# Covering the helical face of a STAS domain: what a two-helix minibinder gains and loses

## The surface under the binder

The target is a STAS/SEC14 domain-containing protein from Reyranella sp., a small fold of helices packed against a sheet.

Target sequence: MPLHWTVDSKERLVITIADGDITRDEAESYIAAVNGAGTHTYRKLFDGSRGDTRMTSEDMLALGVQIRKWQAAGGSNPGPIAVVVPPDKAELLSRVLGILATADRPMRVFSESEPARRWIDSLPK

The binder covers a broad, mostly greasy face. Leu92, Leu93, Val96 and Leu100 line one target helix, Met60, Leu61 and Ile67 belong to others, and Val83 and Phe46 come from strands between them. Charge sits around this patch: Arg68, Lys89 and Arg105 are basic, while Asp52 and Asp104 are acidic. Loops at Gly51 to Thr53 and Gly75 to Pro78 close off its ends.

The binder is an 82-residue minibinder.

Starting design: NKKKRKELEEELERLKRELQLLQDEVIFTLIMYVVFHKGDDGGDDDEEEEEEKFKKYMRDKMKEIQKVKEKIIRVERELAKL

Its long first helix lies along the greasy face, with Phe36 near the far end reaching the pocket around Phe46. After a loop, a second helix runs back past Ser57, Leu61 and Arg68. Every structure and binding effect described here is a computed prediction; none has been measured.

## Arg68 and the second helix

The first variant is L21A/L22I, on the first helix. In the starting design, Leu21 lies against the target's Arg68, Gln71 and Ala72, and Leu22 against Arg68. L21A/L22I likely makes the binder a tighter one than the starting design, and both edits are carried forward. Ala21 now reaches only Gln71, while Ile22 keeps Arg68. Arg17 also loses its side-chain hydrogen bonds to the backbone of Gln71 and Ser76. The contacts thin out, so they do not explain the gain.

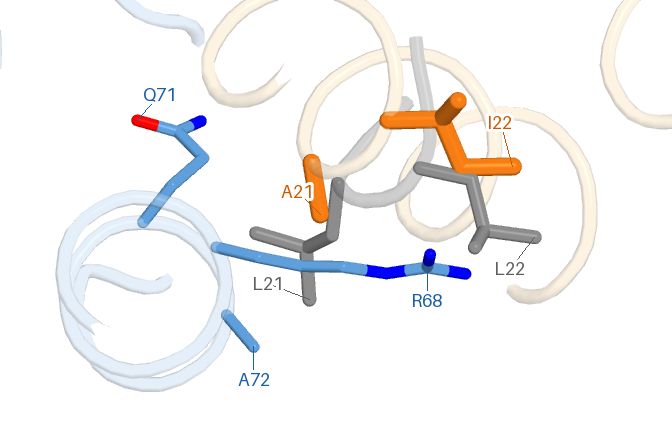
L21A/L22I beside target residues Arg68, Gln71 and Ala72, with the old side chains gray, the new ones orange and the target blue. The close-ups each come from a single predicted structure, whose polar contacts are dashed; some don't hold up in repeat predictions, and the text doesn't count them.

K53I/Y57F moves to the second helix. Lys53 has no steady partner on the target in the working design, and Tyr57 rests on Leu61. The predicted effect of K53I/Y57F on binding is favorable, and the pair joins the working design. Ile53 now packs against Ser57, and Phe57 stays on Leu61. Trading a charge and a hydroxyl for nonpolar surface probably suits this side of the target, though the pair does not show which edit matters more.

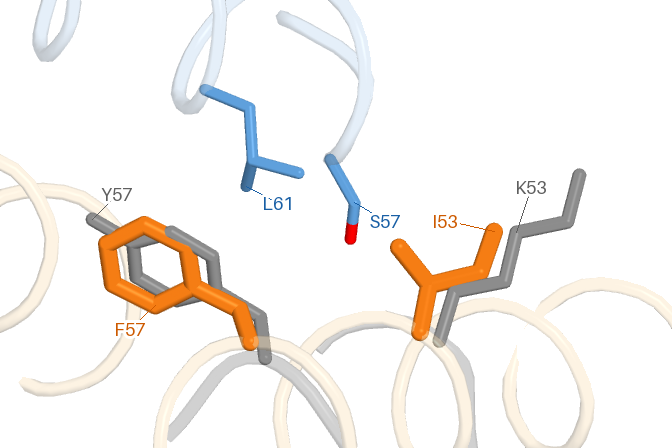
K53I/Y57F on the second helix, near target residues Ser57 and Leu61.

E64P sits further along the same helix, where Glu64 forms a salt bridge with the target's Arg68. Under E64P, the modelled affinity of the binder moves downward, so Glu64 stays. Pro64 has no steady contact with the target, and Ala21 loses its packing on Arg68 as well. The likely reason is the loss of an acidic partner for Arg68, perhaps made worse by proline's poor fit within a helix.

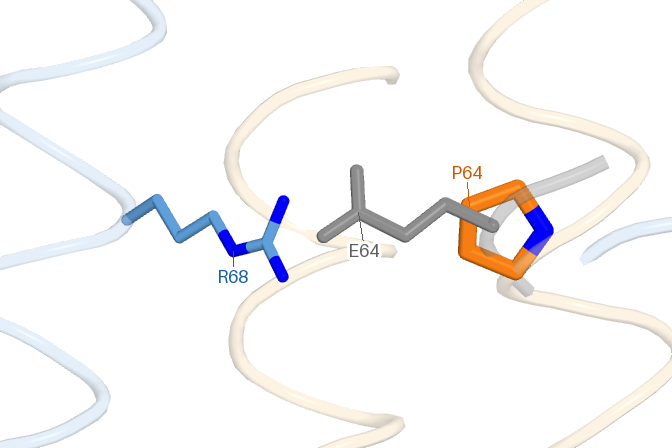
E64P, shown with Arg68 of the target.

I22A/I53F touches both helices. Ile22 packs on Arg68, and Ile53 on Ser57. Relative to the working design, I22A/I53F likely makes a looser binder, and neither edit is kept. Ala22 hardly reaches Arg68, whereas Phe53 covers Leu61 in addition to Ser57. The shrunken side chain at position 22 may cost more than the larger ring returns, but the edits were not separated.

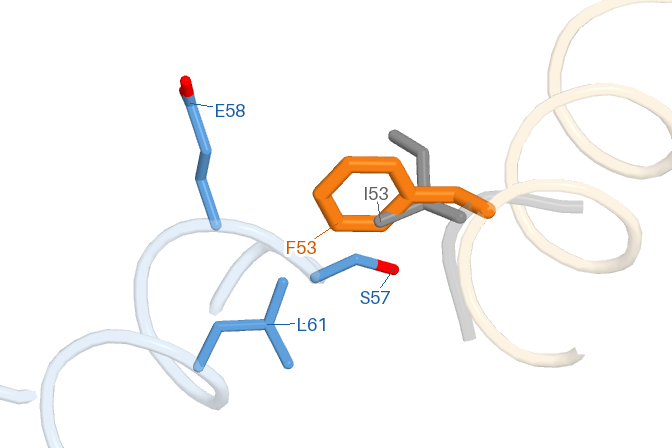
I53F, the second-helix half of this variant, near Ser57, Glu58 and Leu61 of the target.

## The greasy center and its charged rim

I27L falls in the middle of the first helix, where Ile27 packs against the target's Leu100 and Met107. The effect of I27L on binding is predicted to be favorable, and Leu27 is carried forward. It shifts to Val83 and Leu97, while its neighbor Phe28 gains contact with Phe46 and Ile81. The two side chains are equal in size and greasiness, so the benefit probably lies in leucine's different shape.

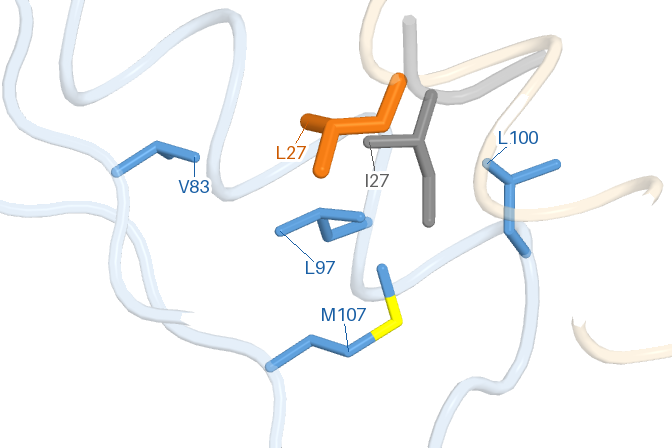
I27L against target residues Val83, Leu97, Leu100 and Met107.

Q23N/E25K changes two polar positions on the first helix. The Gln23 side chain hydrogen-bonds to the backbone of Leu100, and Glu25 packs on Gly64 and Arg68 while forming a salt bridge with Arg68. Under Q23N/E25K, the predicted affinity moves sharply downward, and both edits are dropped. The modelled complex no longer settles into a reliable arrangement, so no new contacts can be read from it. Placing a lysine where an acid faced Arg68 would be expected to repel, although the share due to Q23N is unknown.

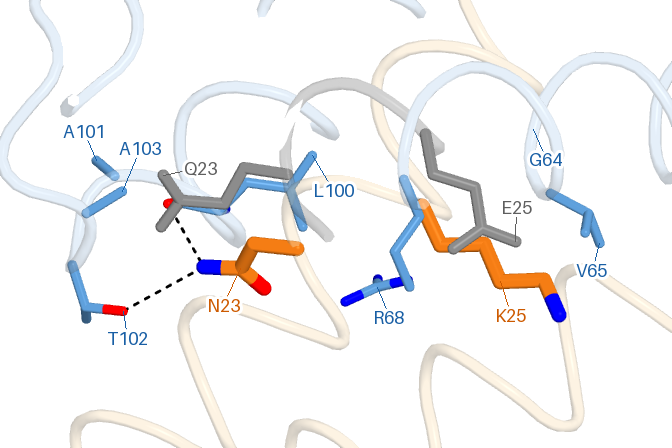
Q23N/E25K, with Gly64, Arg68 and Leu100 among the target residues drawn.

F28V/V34Y returns to the greasy side. Phe28 packs on Phe46, Ile67 and Ile81; Val34 lies on Lys89 and Leu92. F28V/V34Y likely leaves the binder neither tighter nor looser than the working design, which stays unchanged. Val28 keeps Ile67 and picks up Leu63 but gives up Phe46 and Ile81, and Tyr34 holds the same partners as valine did. Position 28 remains nonpolar, which may be why the smaller side chain is tolerated.

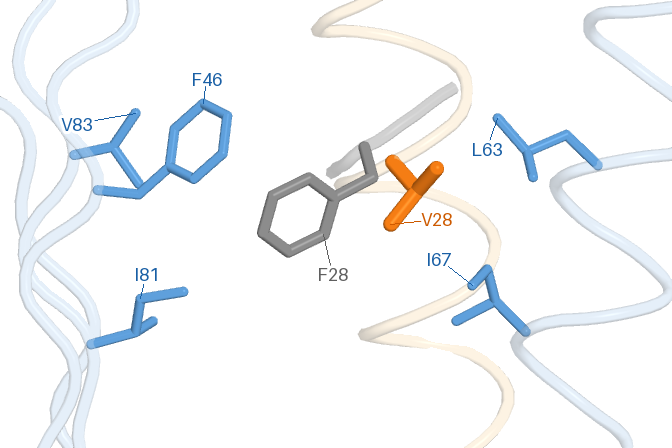
F28V near target residues Phe46, Leu63, Ile67, Ile81 and Val83.

Q23L/K69E pairs a first-helix position with one near the end of the second. Gln23 makes its side-chain hydrogen bond to the backbone of Leu100, and Lys69 has no steady target contact. The effect of Q23L/K69E on binding is predicted to be neutral, and the working design stands. Leu23 packs on Ala101 instead, and Glu69 hydrogen-bonds to Thr102. The lost bond and the new contacts may offset each other.

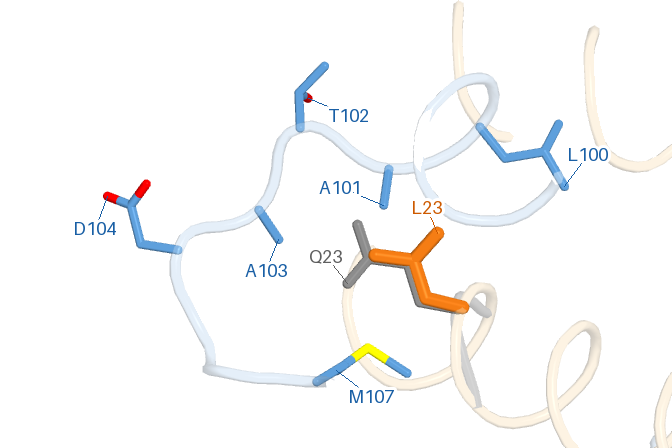
Q23L beside the target's Leu100, Ala101, Thr102 and Met107.

F28E/K38R combines the greasy center with the loop after the first helix. Phe28 packs on Phe46, Ile67 and Ile81, and Lys38 on Asp52. Under F28E/K38R, the computed affinity drops by a large margin, and neither edit is adopted. Glu28 keeps only Ile67. Arg38 gains a salt bridge with Asp52 and a side-chain hydrogen bond to the backbone of Gly51, though it also comes near the like-charged Lys89. The probable cause is a charge buried among nonpolar residues at position 28, though K38R cannot be cleared.

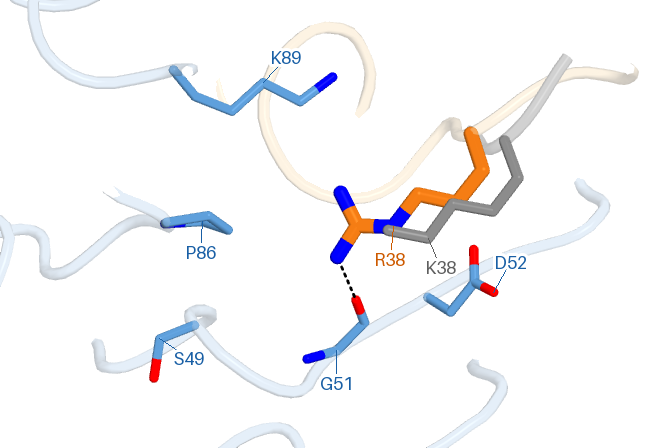
K38R near Gly51, Asp52 and Lys89 of the target.

## The Phe46 pocket and the Gly75 loop

L19I/H37Q changes the first helix and the start of the loop. Leu19 has no steady target contact, and His37 packs on Met60. L19I/H37Q likely makes the binder neither tighter nor looser than the working design, so nothing is carried over. Ile19 only grazes Thr102. Gln37 leaves Met60 for Asp52, and its backbone hydrogen-bonds with the backbone of Gly51 and Thr53. These gains and losses may balance.

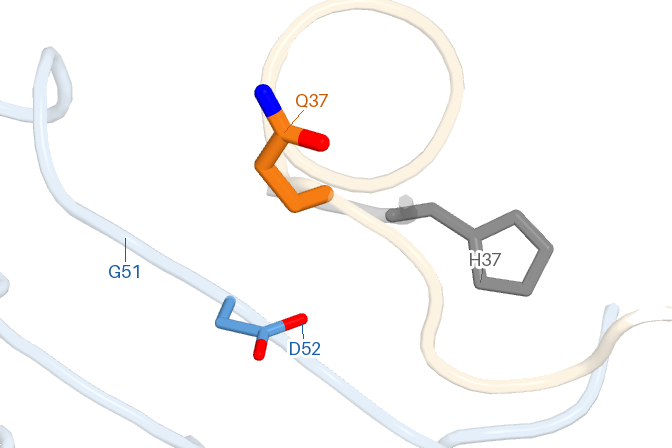
H37Q near Gly51 and Asp52 of the target, with the old binder laid onto the new pose.

F36L tests the pocket at the end of the first helix. Phe36 packs on Ala18, Ile22, Phe46, Gly48, Gly51, Asp52 and Thr53 of the target, and its backbone pairs with that of Thr53. The effect of F36L on binding is predicted to be neutral, and Phe36 stays. Leu36 gives up Ala18, Ile22 and Phe46 but keeps the rest, including the backbone bond. A smaller nonpolar side chain apparently still serves here.

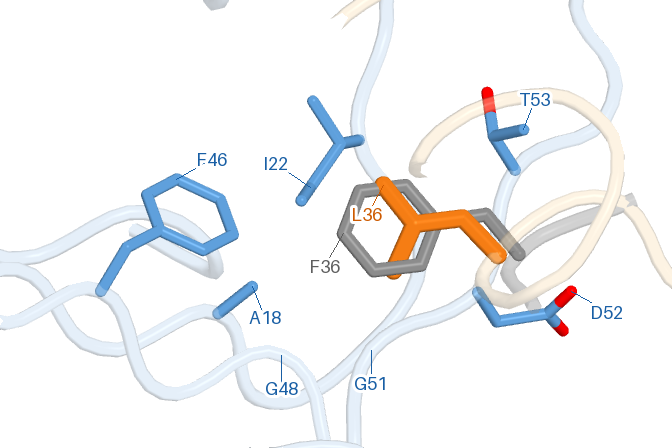
F36L in the pocket formed by Ala18, Ile22, Phe46 and the Gly48 to Thr53 stretch of the target.

R17M/E64S edits both helices. Arg17 packs on Gly75 and Ser76, and Glu64 forms its salt bridge with Arg68. Under R17M/E64S, the expected affinity moves downward, and the working design keeps both original residues. Met17 covers the same loop residues as arginine, but Ser64 has no steady partner. The missing negative charge opposite Arg68 is the likelier cause, though the paired edits leave this open.

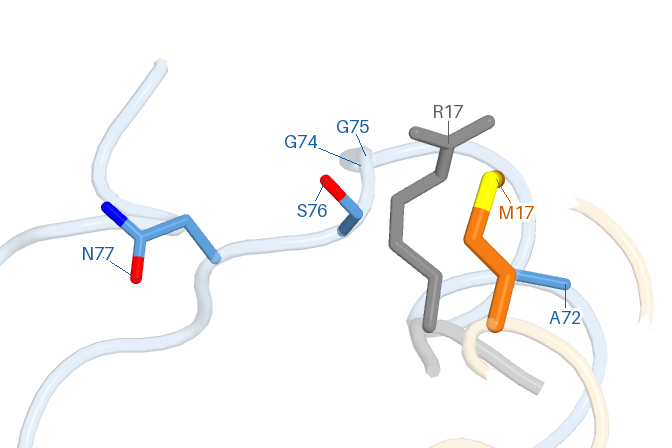
R17M at the target loop containing Gly75 and Ser76.

R17N takes position 17 alone, again starting from an arginine that packs on Gly75 and Ser76. R17N likely makes a tighter binder than the working design, and Asn17 is carried forward. It keeps both loop residues, adds packing on Ala72, and its side chain hydrogen-bonds to the backbone of Ala72. A short polar side chain probably suits this exposed loop and helix end.

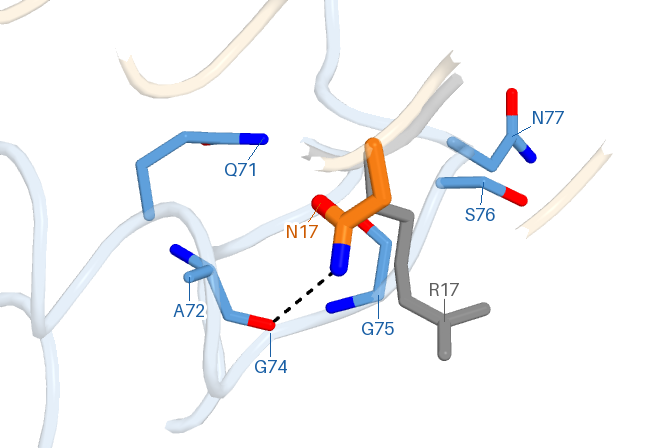
R17N near Ala72, Gly75 and Ser76 of the target.

F36L appears once more, now in the presence of Asn17. Phe36 still fills the pocket from Ala18 to Thr53 and holds its backbone bond to Thr53. The effect of F36L on binding is again predicted to be neutral, and phenylalanine remains. Leu36 withdraws from Ala18, Ile22 and Phe46 as before while keeping the loop contacts. The tolerance for a smaller greasy residue seems not to depend on position 17.

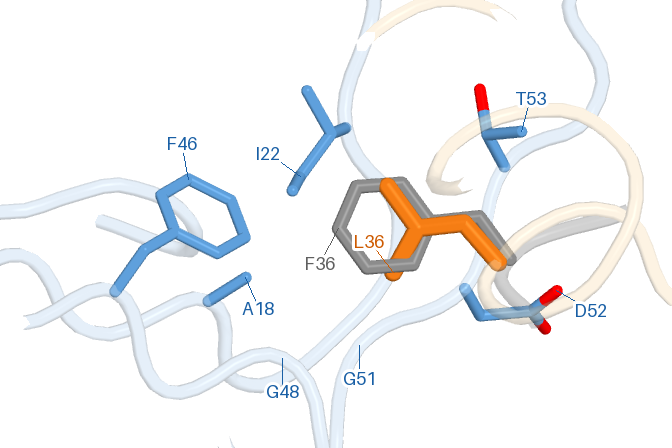
F36L with Asn17 in place, shown against Ala18, Ile22, Phe46 and Thr53 of the target.

## The polar edges and Leu61

E50Q/K55R lies near the start of the second helix. Glu50 only grazes Ser57, and Lys55 has no steady target contact. Under E50Q/K55R, the predicted affinity does not move, and neither edit is taken up. Gln50 packs on Thr56 and Ser57 and hydrogen-bonds to Ser57 through both side chain and backbone; Arg55 still finds no partner. Extra polar bonds at this edge may add little if they merely replace contacts with water.

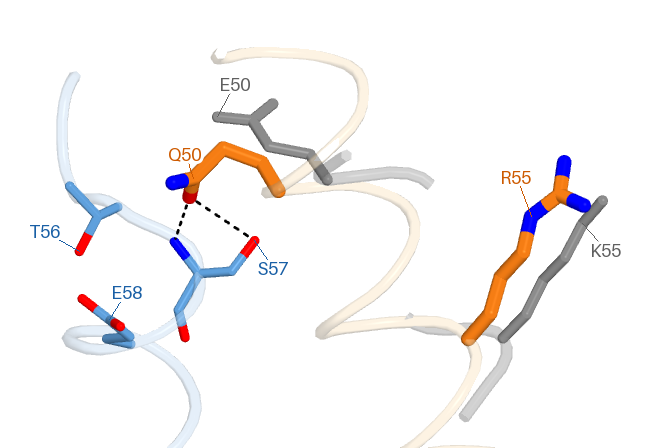
E50Q/K55R near target residues Thr56, Ser57 and Glu58.

V34E/E50Q repeats that glutamine alongside a new acid on the first helix. Val34 packs on Lys89 and Leu92, and Glu50 again just grazes Ser57. V34E/E50Q likely makes the binder neither tighter nor looser, and the working design is unchanged. Glu34 forms a salt bridge with Lys89 and stays on Leu92, while Gln50 regains its bonds to Ser57. The new charge pairing may only repay the cost of giving up a nonpolar side chain.

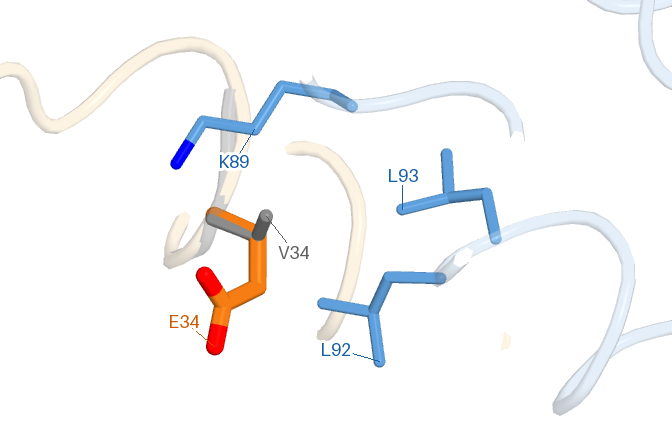
V34E beside Lys89, Leu92 and Leu93 of the target.

Q20H faces the loop near the start of the first helix. The Gln20 side chain hydrogen-bonds to the backbone of Ser76 and packs on Pro78. The effect of Q20H on binding is predicted to be neutral, so glutamine stays. His20 keeps Pro78, adds Arg105 and hydrogen-bonds to Asp104, but the bond to Ser76 goes, as does Lys16's salt bridge with Asp104. One set of polar contacts seems to replace another.

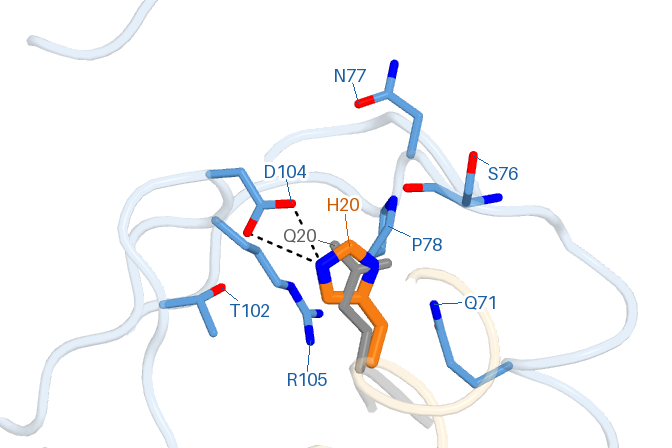
Q20H near Ser76, Pro78, Asp104 and Arg105 of the target.

F57Y restores the hydroxyl on the second helix, where Phe57 packs on Leu61. Under F57Y, the modelled affinity moves downward, and Phe57 is retained. Tyr57 still rests on Leu61, but Ile53 loses its contact with Ser57. The added polar group is probably a poor match for this greasy spot.

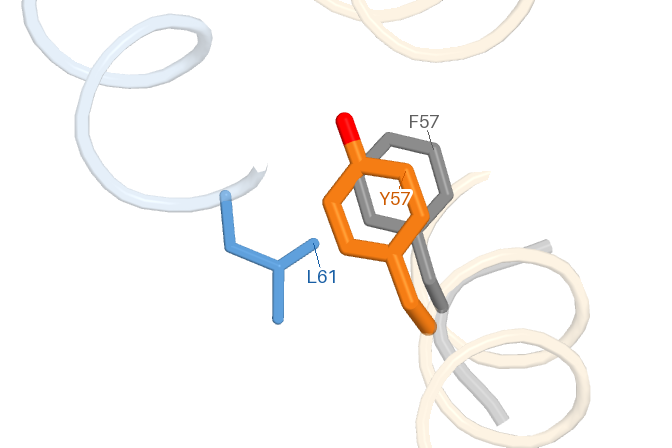
F57Y against Leu61 of the target.

The best design overall is therefore the one carrying R17N, L21A, L22I, I27L, K53I and Y57F, and it is predicted to bind far better than the starting design.

Final design: NKKKRKELEEELERLKNELQAIQDEVLFTLIMYVVFHKGDDGGDDDEEEEEEIFKKFMRDKMKEIQKVKEKIIRVERELAKL

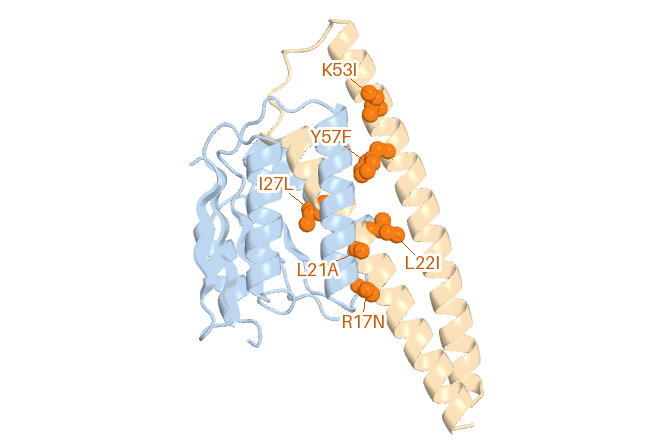
The whole final complex, with the target pale blue, the binder pale orange and the side chains that differ from the start as orange spheres.

## What this target wants from a binder

The predictions favor a greasy stripe along the first helix. Leucine is preferred over isoleucine at position 27. Position 28 accepts phenylalanine or valine facing Ile67, but a glutamate there coincides with a large loss, in a variant that also changed Lys38. Position 36 needs a nonpolar side chain at the Phe46 pocket, and leucine serves about as well as phenylalanine.

Around Arg68, the predictions favor acids on the binder. Losing Glu64 is unfavorable in both variants that remove it, one of them a single edit. Lysine at position 25 is best avoided, with the caution that Gln23 changed alongside it. The small Ala21 and branched Ile22 work as a pair, but their separate contributions are unknown.

On the second helix, phenylalanine at position 57 is favored over tyrosine against Leu61, and isoleucine at 53 accompanies it well. At the Gly75 loop, a short polar asparagine at position 17 is favored over arginine. Positions 20, 34 and 50 tolerate the changes tried, so new polar bonds there are not, by themselves, expected to tighten binding.